Fitting a nanobody to a phBC6A51-type homeodomain protein

How can one binder suit a surface that mixes hydrocarbon, hydrogen-bonding groups and charge? The largely helical site on this Bacillales homeodomain phBC6A51-type domain-containing protein poses that problem, with aliphatic and aromatic side chains lying among threonines, arginines and a glutamate. Covering a nonpolar patch releases water, but burying a polar group is costly unless it finds a partner.

Target sequence: MKEKYSILDAKQEKAIIALINEPTITRAARAAGIGETTLYRWLQEEGFNKEYRSVRKQALSQTIARLQTGTTKAAETLEEVMDDKEASSSSRVTASKTVLEMAFKAYELEELASKMDDLEKRLDDSLK

Starting nanobody: EVQLVESGGGLVQAGGSLRLSCVASGINIEYFPMAWYRQPPGNERDWVATIDVESTSYADSVKGRFTVSRDNAKNTLYLQMNSLEPEDTATYYCWDIIGNIWGQGTLVTVSS

This is the structural model for those sequences.
């Protein structure tokens, strides 16, 4: 799809960046230097909302990719230390403990991935 | 699928109170910013209030009179409306801001 040439002004683009980077919408408005009423009006306007959702989807997808890459490399390293009988006992214990801790964090990542799948499905449904 | 269902609207005299509810399914509202908007007859939809993870925000026109809250156990968003004025007459919507899902709305009519 040809991306419609962005007609958002500089303040609106700054607000989208702030929405991605700040933990709350109130703090995003402050960081962008605009009033909350203005930002909440923009959020429900079609052009702004569509661009915000597009940028947010891209940011979420990049975050997931980085987590997956890092998890794979870390798991390989931990497995090598766990299996290395020449490694110190403390290193092998630490690697084993870290694998167990990562199993619990993998549950949290599965929850994050499920939320992202929900967001993508809701975005797809809303665009129909 | 995410669904939001508003209720609690009705006819009330000026100076009165109402509490609106928005029951959510398909999303855990504890983790998402949720908002109330209203659309007065013949006008654009206006922002009313937002509840985020640790904060609430209100439009100037309702500040001090309206309170947004949620019950995470019931997955329900509330809007307590006090000291209602005829200008508060509108259809009130809850909105999942991130997911862009609107409820169907509940009508509030404030008579003098």

Every structure and effect described here comes from computational prediction, not measurement. Numbering is sequential along each chain, without antibody conventions. Replacements are always in the nanobody, and each candidate is compared with the template, the best design so far.

At the start, nanobody framework residues Y37 and W47 lie against target Y40. CDR2 meets target T24, I25, T26 and E36, while CDR3 runs past target L43 toward R53 and R56.

1. The first candidate combines F32L, T50D and I98L. F32 in CDR1 has no consistent contact, T50 in CDR2 touches and hydrogen-bonds to target Y40, and I98 in CDR3 rests on target R56. This is a much poorer predicted binder, with no reliable placement on the target. A carboxylate against the tyrosine ring may be costly, but the three effects cannot be separated.

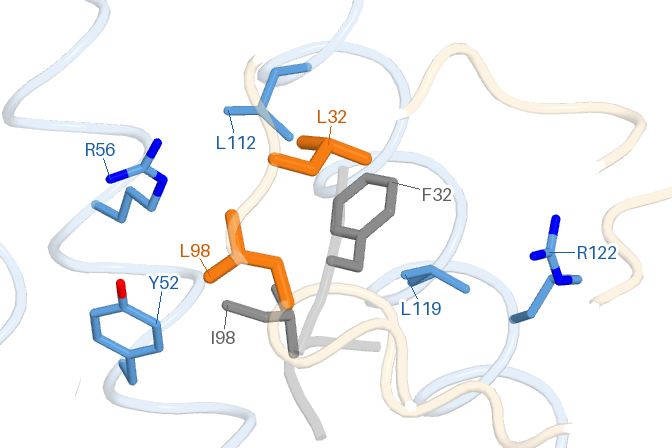
I98L and F32L are shown with target Y52, R56 and L112, with old side chains gray, new ones orange and target residues blue. Throughout, dashed lines are the polar contacts of just the one model drawn; the discussion ignores those that don't recur across predictions.

2. I97V and G99F both alter CDR3, where I97 contacts target I25 and L43 and G99 has no regular partner. The pair is predicted to be damaging, and the binding geometry becomes uncertain. Valine may cover less of the hydrophobic patch, or the loop may need glycine's flexibility.

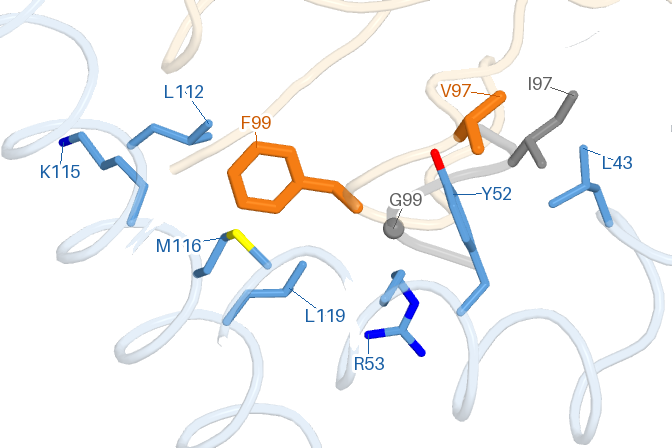
I97V and G99F are shown with target L43, Y52 and R53.

3. I98L is now tried alone, changing the residue that lies on target R56. It is predicted to be advantageous and enters the template. Leucine touches both target Y52 and R56, and its backbone hydrogen-bonds to target R53 and R56. Moving the branch away from the main chain probably lets the loop settle closer.

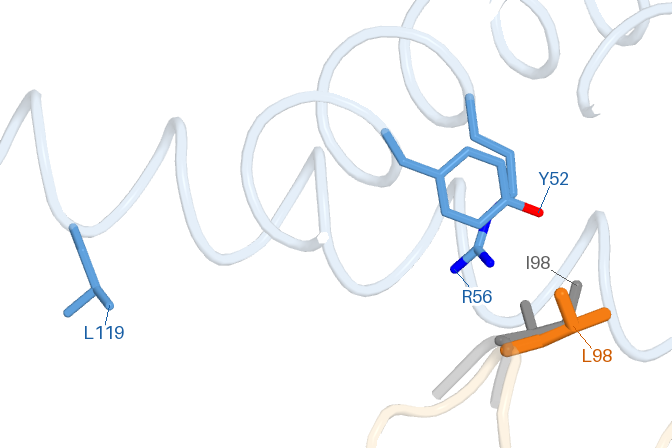
I98L is shown with target Y52 and R56.

4. N100D replaces a CDR3 amide that hydrogen-bonds to target N49 and leans on target R53. The replacement is predicted to be tolerated, with no clear gain, so the template keeps N100. Aspartate gives up the hydrogen bond and forms a salt bridge with R53, apparently an even trade.

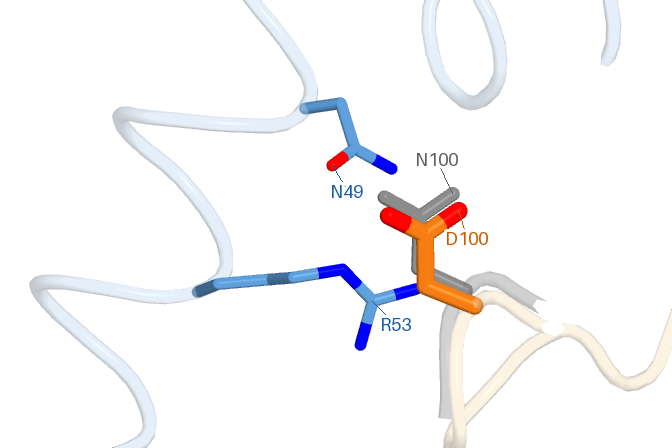
N100D is shown with target N49 and R53.

5. E54L, S55T and S57V all fall in CDR2. Of the old residues, only S57 has steady contacts, hydrogen bonds to target T26 and E36. The combination is predicted to be severely damaging, and no dependable complex emerges. Valine cannot make serine's side-chain bonds, which is one plausible cause among three.

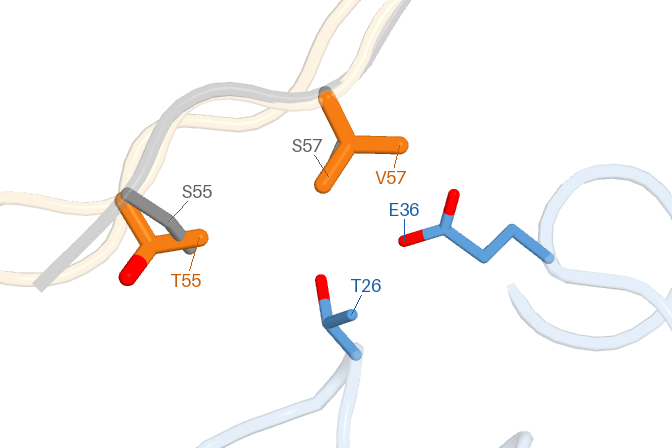
S57V and S55T, overlaid on the template's pose, are shown with target T26 and E36.

6. D52K reverses the charge of a CDR2 residue that touches target T24. The candidate is a far poorer predicted binder and lacks a well-defined orientation. Backbone NH groups at the start of the neighboring target helix, together with target R27, probably make this a bad place for a positive charge.

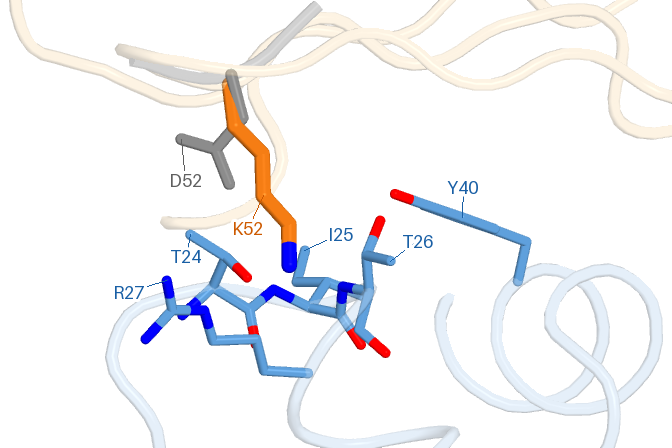
D52K, overlaid on the template's pose, is shown with target T24, I25, T26 and R27.

7. S57N is paired with N100D. S57 bonds to target T26 and E36, and N100 contacts target N49 and R53. Together they are predicted to be highly damaging, leaving the complex unresolved. Since N100D alone is tolerated, suspicion falls on S57N, whose amide is polar but may not fit where a small hydroxyl does.

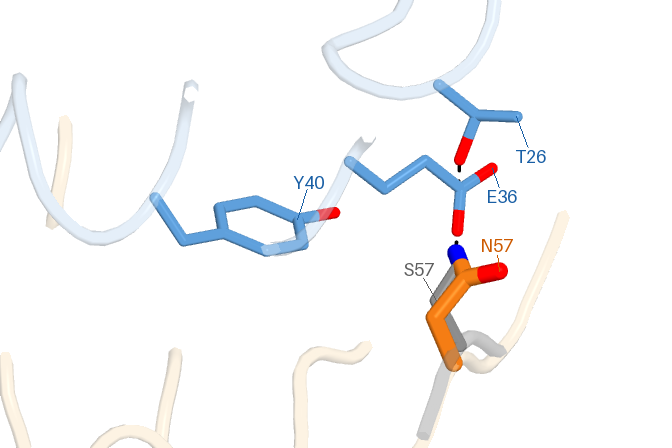
S57N is shown with target T26, E36 and Y40.

8. Next come S57N, L98N and G99F. S57 links target T26 and E36, L98 contacts target Y52, R53 and R56, and G99 only grazes target R53. A much poorer predicted binder results, with no trustworthy pose. Asparagine at 98 offers less nonpolar surface, but both other replacements also appear in earlier unfavorable candidates.

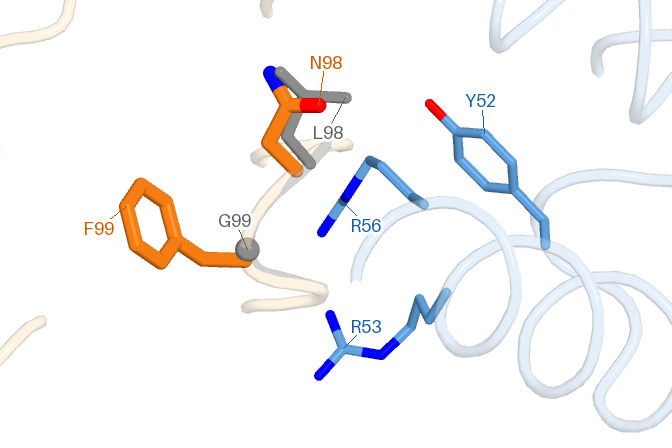
L98N and G99F, overlaid on the template's pose, are shown with target Y52, R53 and R56.

9. S57R and W95T replace the serine bonded to target T26 and E36 and the CDR3 tryptophan lying on target L43 and Q44. They are predicted to be strongly damaging, and the model cannot place the nanobody with confidence. Arginine may crowd one spot while threonine leaves a gap at the other.

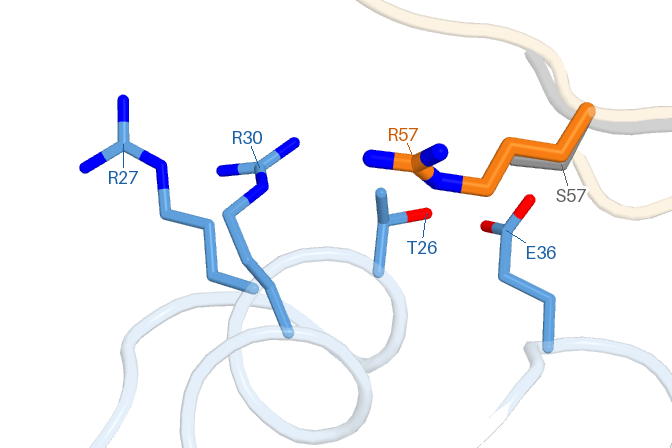
S57R, overlaid on the template's pose, is shown with target T26, R27 and E36.

10. This candidate carries S55Q, W95Q and I97L. S55 has no lasting contact, W95 covers target L43 and Q44, and I97 touches target I25. It is a far poorer predicted binder, without a settled binding mode. Losing the broad indole ring is a reasonable explanation, although the other replacements may contribute.

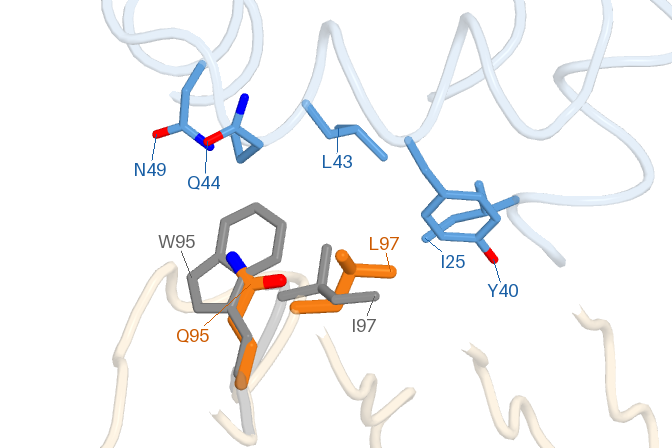
I97L and W95Q, overlaid on the template's pose, are shown with target I25, Y40, L43 and Q44.

11. D52E, S55G and N100D come together. D52 touches target T24, S55 has no regular partner, and N100 meets target N49 and R53. The set is predicted to be advantageous, and all three join the template. E52 lies against target T24 and I25 and hydrogen-bonds to the backbone of I25 and T26 and to the T26 side chain. D100 pairs with target R53, while G55 makes no steady contact. Glutamate's longer reach probably helps, though glycine could also ease the CDR2 turn.

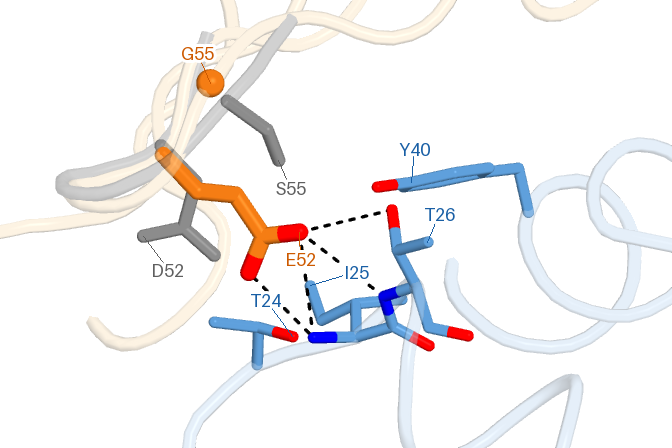
D52E and S55G are shown with target T24, I25 and T26.

12. S57R, on its own, replaces the hydroxyl bonded to target T26 and E36. The result is a much poorer predicted binder. Arginine touches both residues and forms a salt bridge with E36, but serine's hydrogen bonds are gone, as is one between nanobody R45 and target Q44. The bulk probably shifts the nanobody, costing more than the charge pair returns.

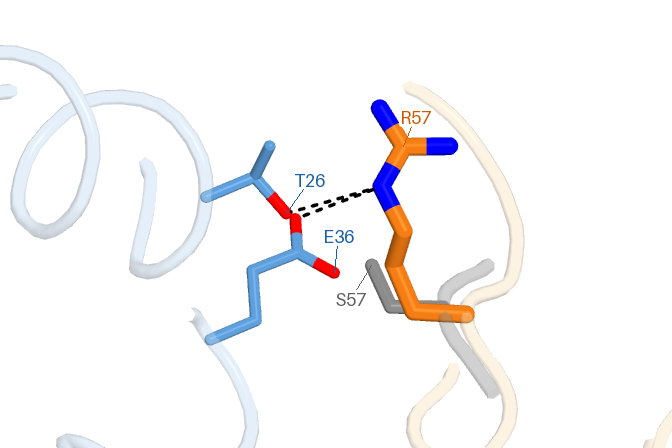
S57R is shown with target T26 and E36.

13. W95M exchanges the ring on target L43 and Q44 for a flexible hydrophobic chain. It is predicted to be damaging. Methionine only brushes target L43 and N49, and new contacts from nanobody I97 to target Y40 and L43, and from L98 to target Y52, do not compensate. This position seems to need breadth as well as hydrophobicity.

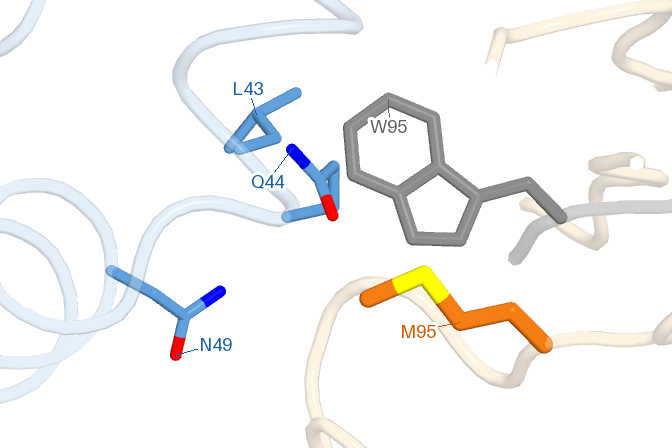
W95M is shown with target L43, Q44 and N49.

14. T50L, E54Q and S57L alter CDR2. T50 bonds to target Y40 and S57 to target T26 and E36, while E54 now touches target T24 and forms a salt bridge with target R27. The candidate is a far poorer predicted binder, with no reliable docking. Two hydroxyls and a charge disappear together, and any of these losses could matter.

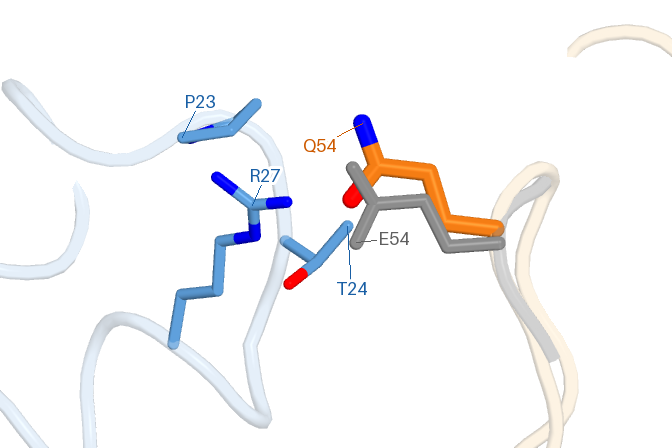
E54Q, overlaid on the template's pose, is shown with target P23, T24 and R27.

15. F32N and L98Y replace a CDR1 ring with no steady contact and the leucine that touches and backbone-bonds to target R56. This is a better predicted binder and becomes the template. N32 has no steady contact either. Y98 lies on R56, with its backbone bonded to target R53, and nanobody I97 gains contact with target Y40 and a backbone bond to R53. An aromatic face suits arginine, but F32N may share the credit.

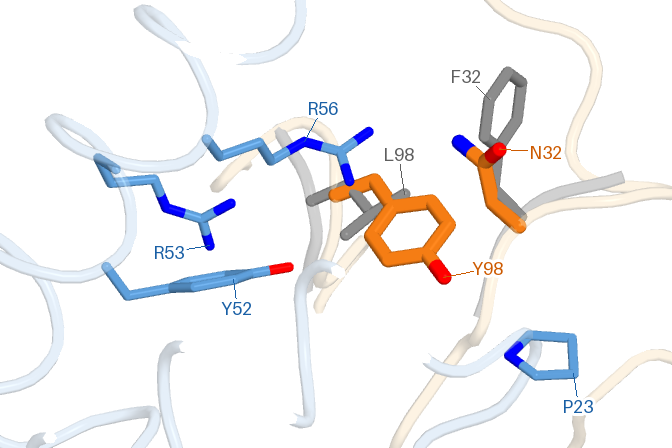
L98Y and F32N are shown with target P23, Y52, R53 and R56.

16. Y98R changes the ring resting on target R56, at a position whose backbone bonds to target R53. The replacement is predicted to be severely damaging. Both contacts persist, but two positive charges now sit close together, and repulsion is the likely cause. Nanobody R45 also loses its bond to target Q44, and I97 its contact with target Y40.

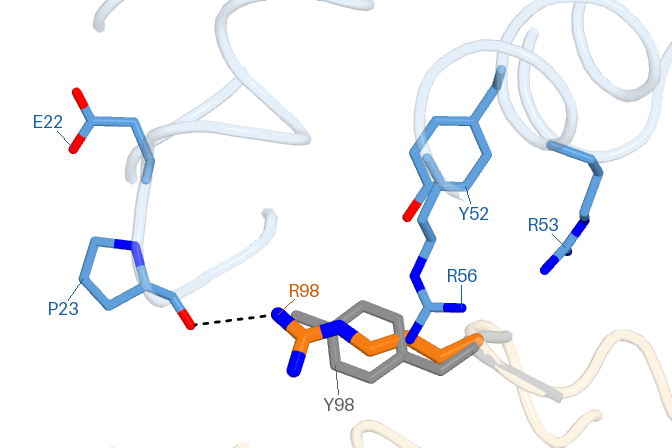
Y98R is shown with target Y52, R53 and R56.

17. P33V and I97V affect two residues that touch target I25, one in CDR1 and one in CDR3. I97 also contacts target Y40 and R53. The pair gives a poorer predicted binder. Both valines merely skim I25, suggesting that the original shapes cover this patch better, though neither replacement is isolated.

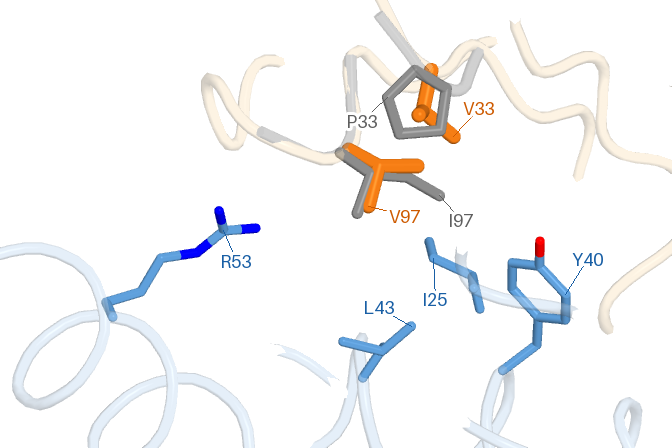
I97V and P33V are shown with target I25, Y40, L43 and R53.

18. E54Q accompanies I97E. E54 touches target T24 and pairs with target R27, while I97 lies on target I25 and Y40 and backbone-bonds to target R53. These replacements are predicted to be highly damaging, and the pose is indeterminate. Putting a charge in the hydrophobic patch is probably costly, and losing the salt bridge may add to the cost.

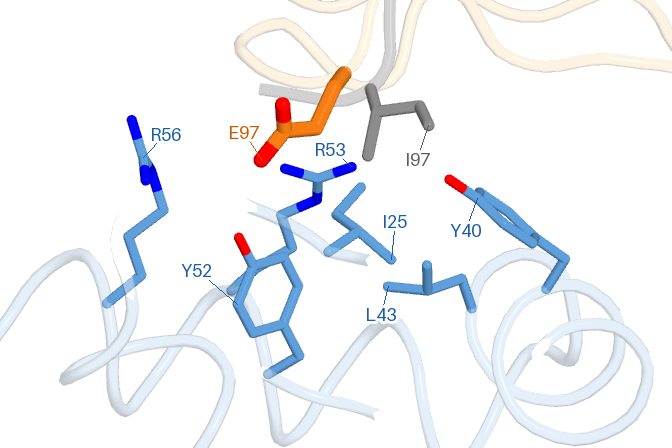
I97E, overlaid on the template's pose, is shown with target I25, Y40, L43 and R53.

19. T50V, E52D and V53Y are combined in CDR2. T50 bonds to target Y40, E52 engages target T24, I25 and T26, and V53 has no consistent contact. The candidate is a poorer predicted binder. V50 still touches Y40 but loses the hydrogen bond, D52 only grazes T24, and Y53 gains contact with T24. The added contact apparently cannot repay the lost hydrogen bonds.

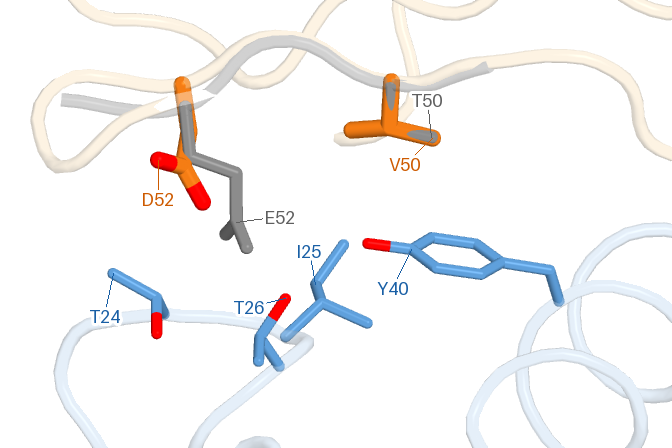
E52D and T50V are shown with target T24, I25, T26 and Y40.

The best design is candidate 15, which differs from the start by F32N, D52E, S55G, I98Y and N100D. It is a far better predicted binder than the starting nanobody, with a confidently modelled interface.

Final nanobody: EVQLVESGGGLVQAGGSLRLSCVASGINIEYNPMAWYRQPPGNERDWVATIEVEGTSYADSVKGRFTVSRDNAKNTLYLQMNSLEPEDTATYYCWDIYGDIWGQGTLVTVSS

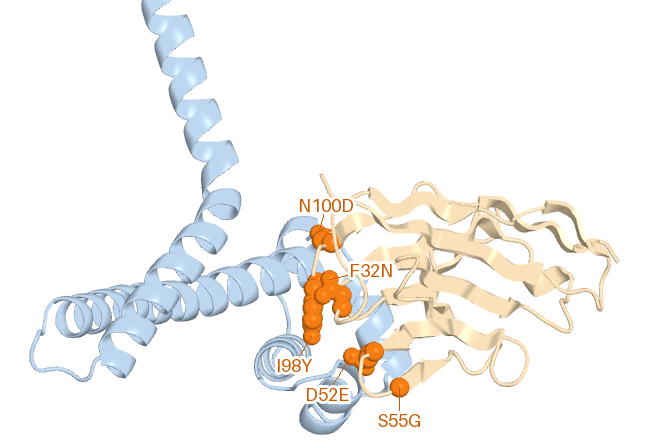
The whole final complex is shown with the target pale blue, the nanobody pale orange and the side chains that differ from the start as orange spheres.

For this target, the predictions favor a close-fitting, mostly nonpolar center. Nanobody P33 and I97 cover target I25, and the broad ring of W95 covers target L43 and Q44. Nanobody T50 hydrogen-bonds to target Y40, while framework residues Y37, R45, W47 and W102, never varied here, complete the contacts around target Y40 and Q44.

In CDR2, the predictions favor an acid at 52 long enough to reach target I25 and T26, an acid at 54 beside target R27, and a small hydroxyl at 57 between target T26 and E36. In CDR3, they favor leucine or tyrosine at 98 against target R56, with either asparagine or aspartate at 100. Single replacements argue against positive charge at 52 or 98, arginine at 57 and a slimmer side chain at 95. Combined replacements warn, less conclusively, against shortening or charging I97, removing the hydroxyl of T50 or the charge of E54, and putting a large ring in place of G99.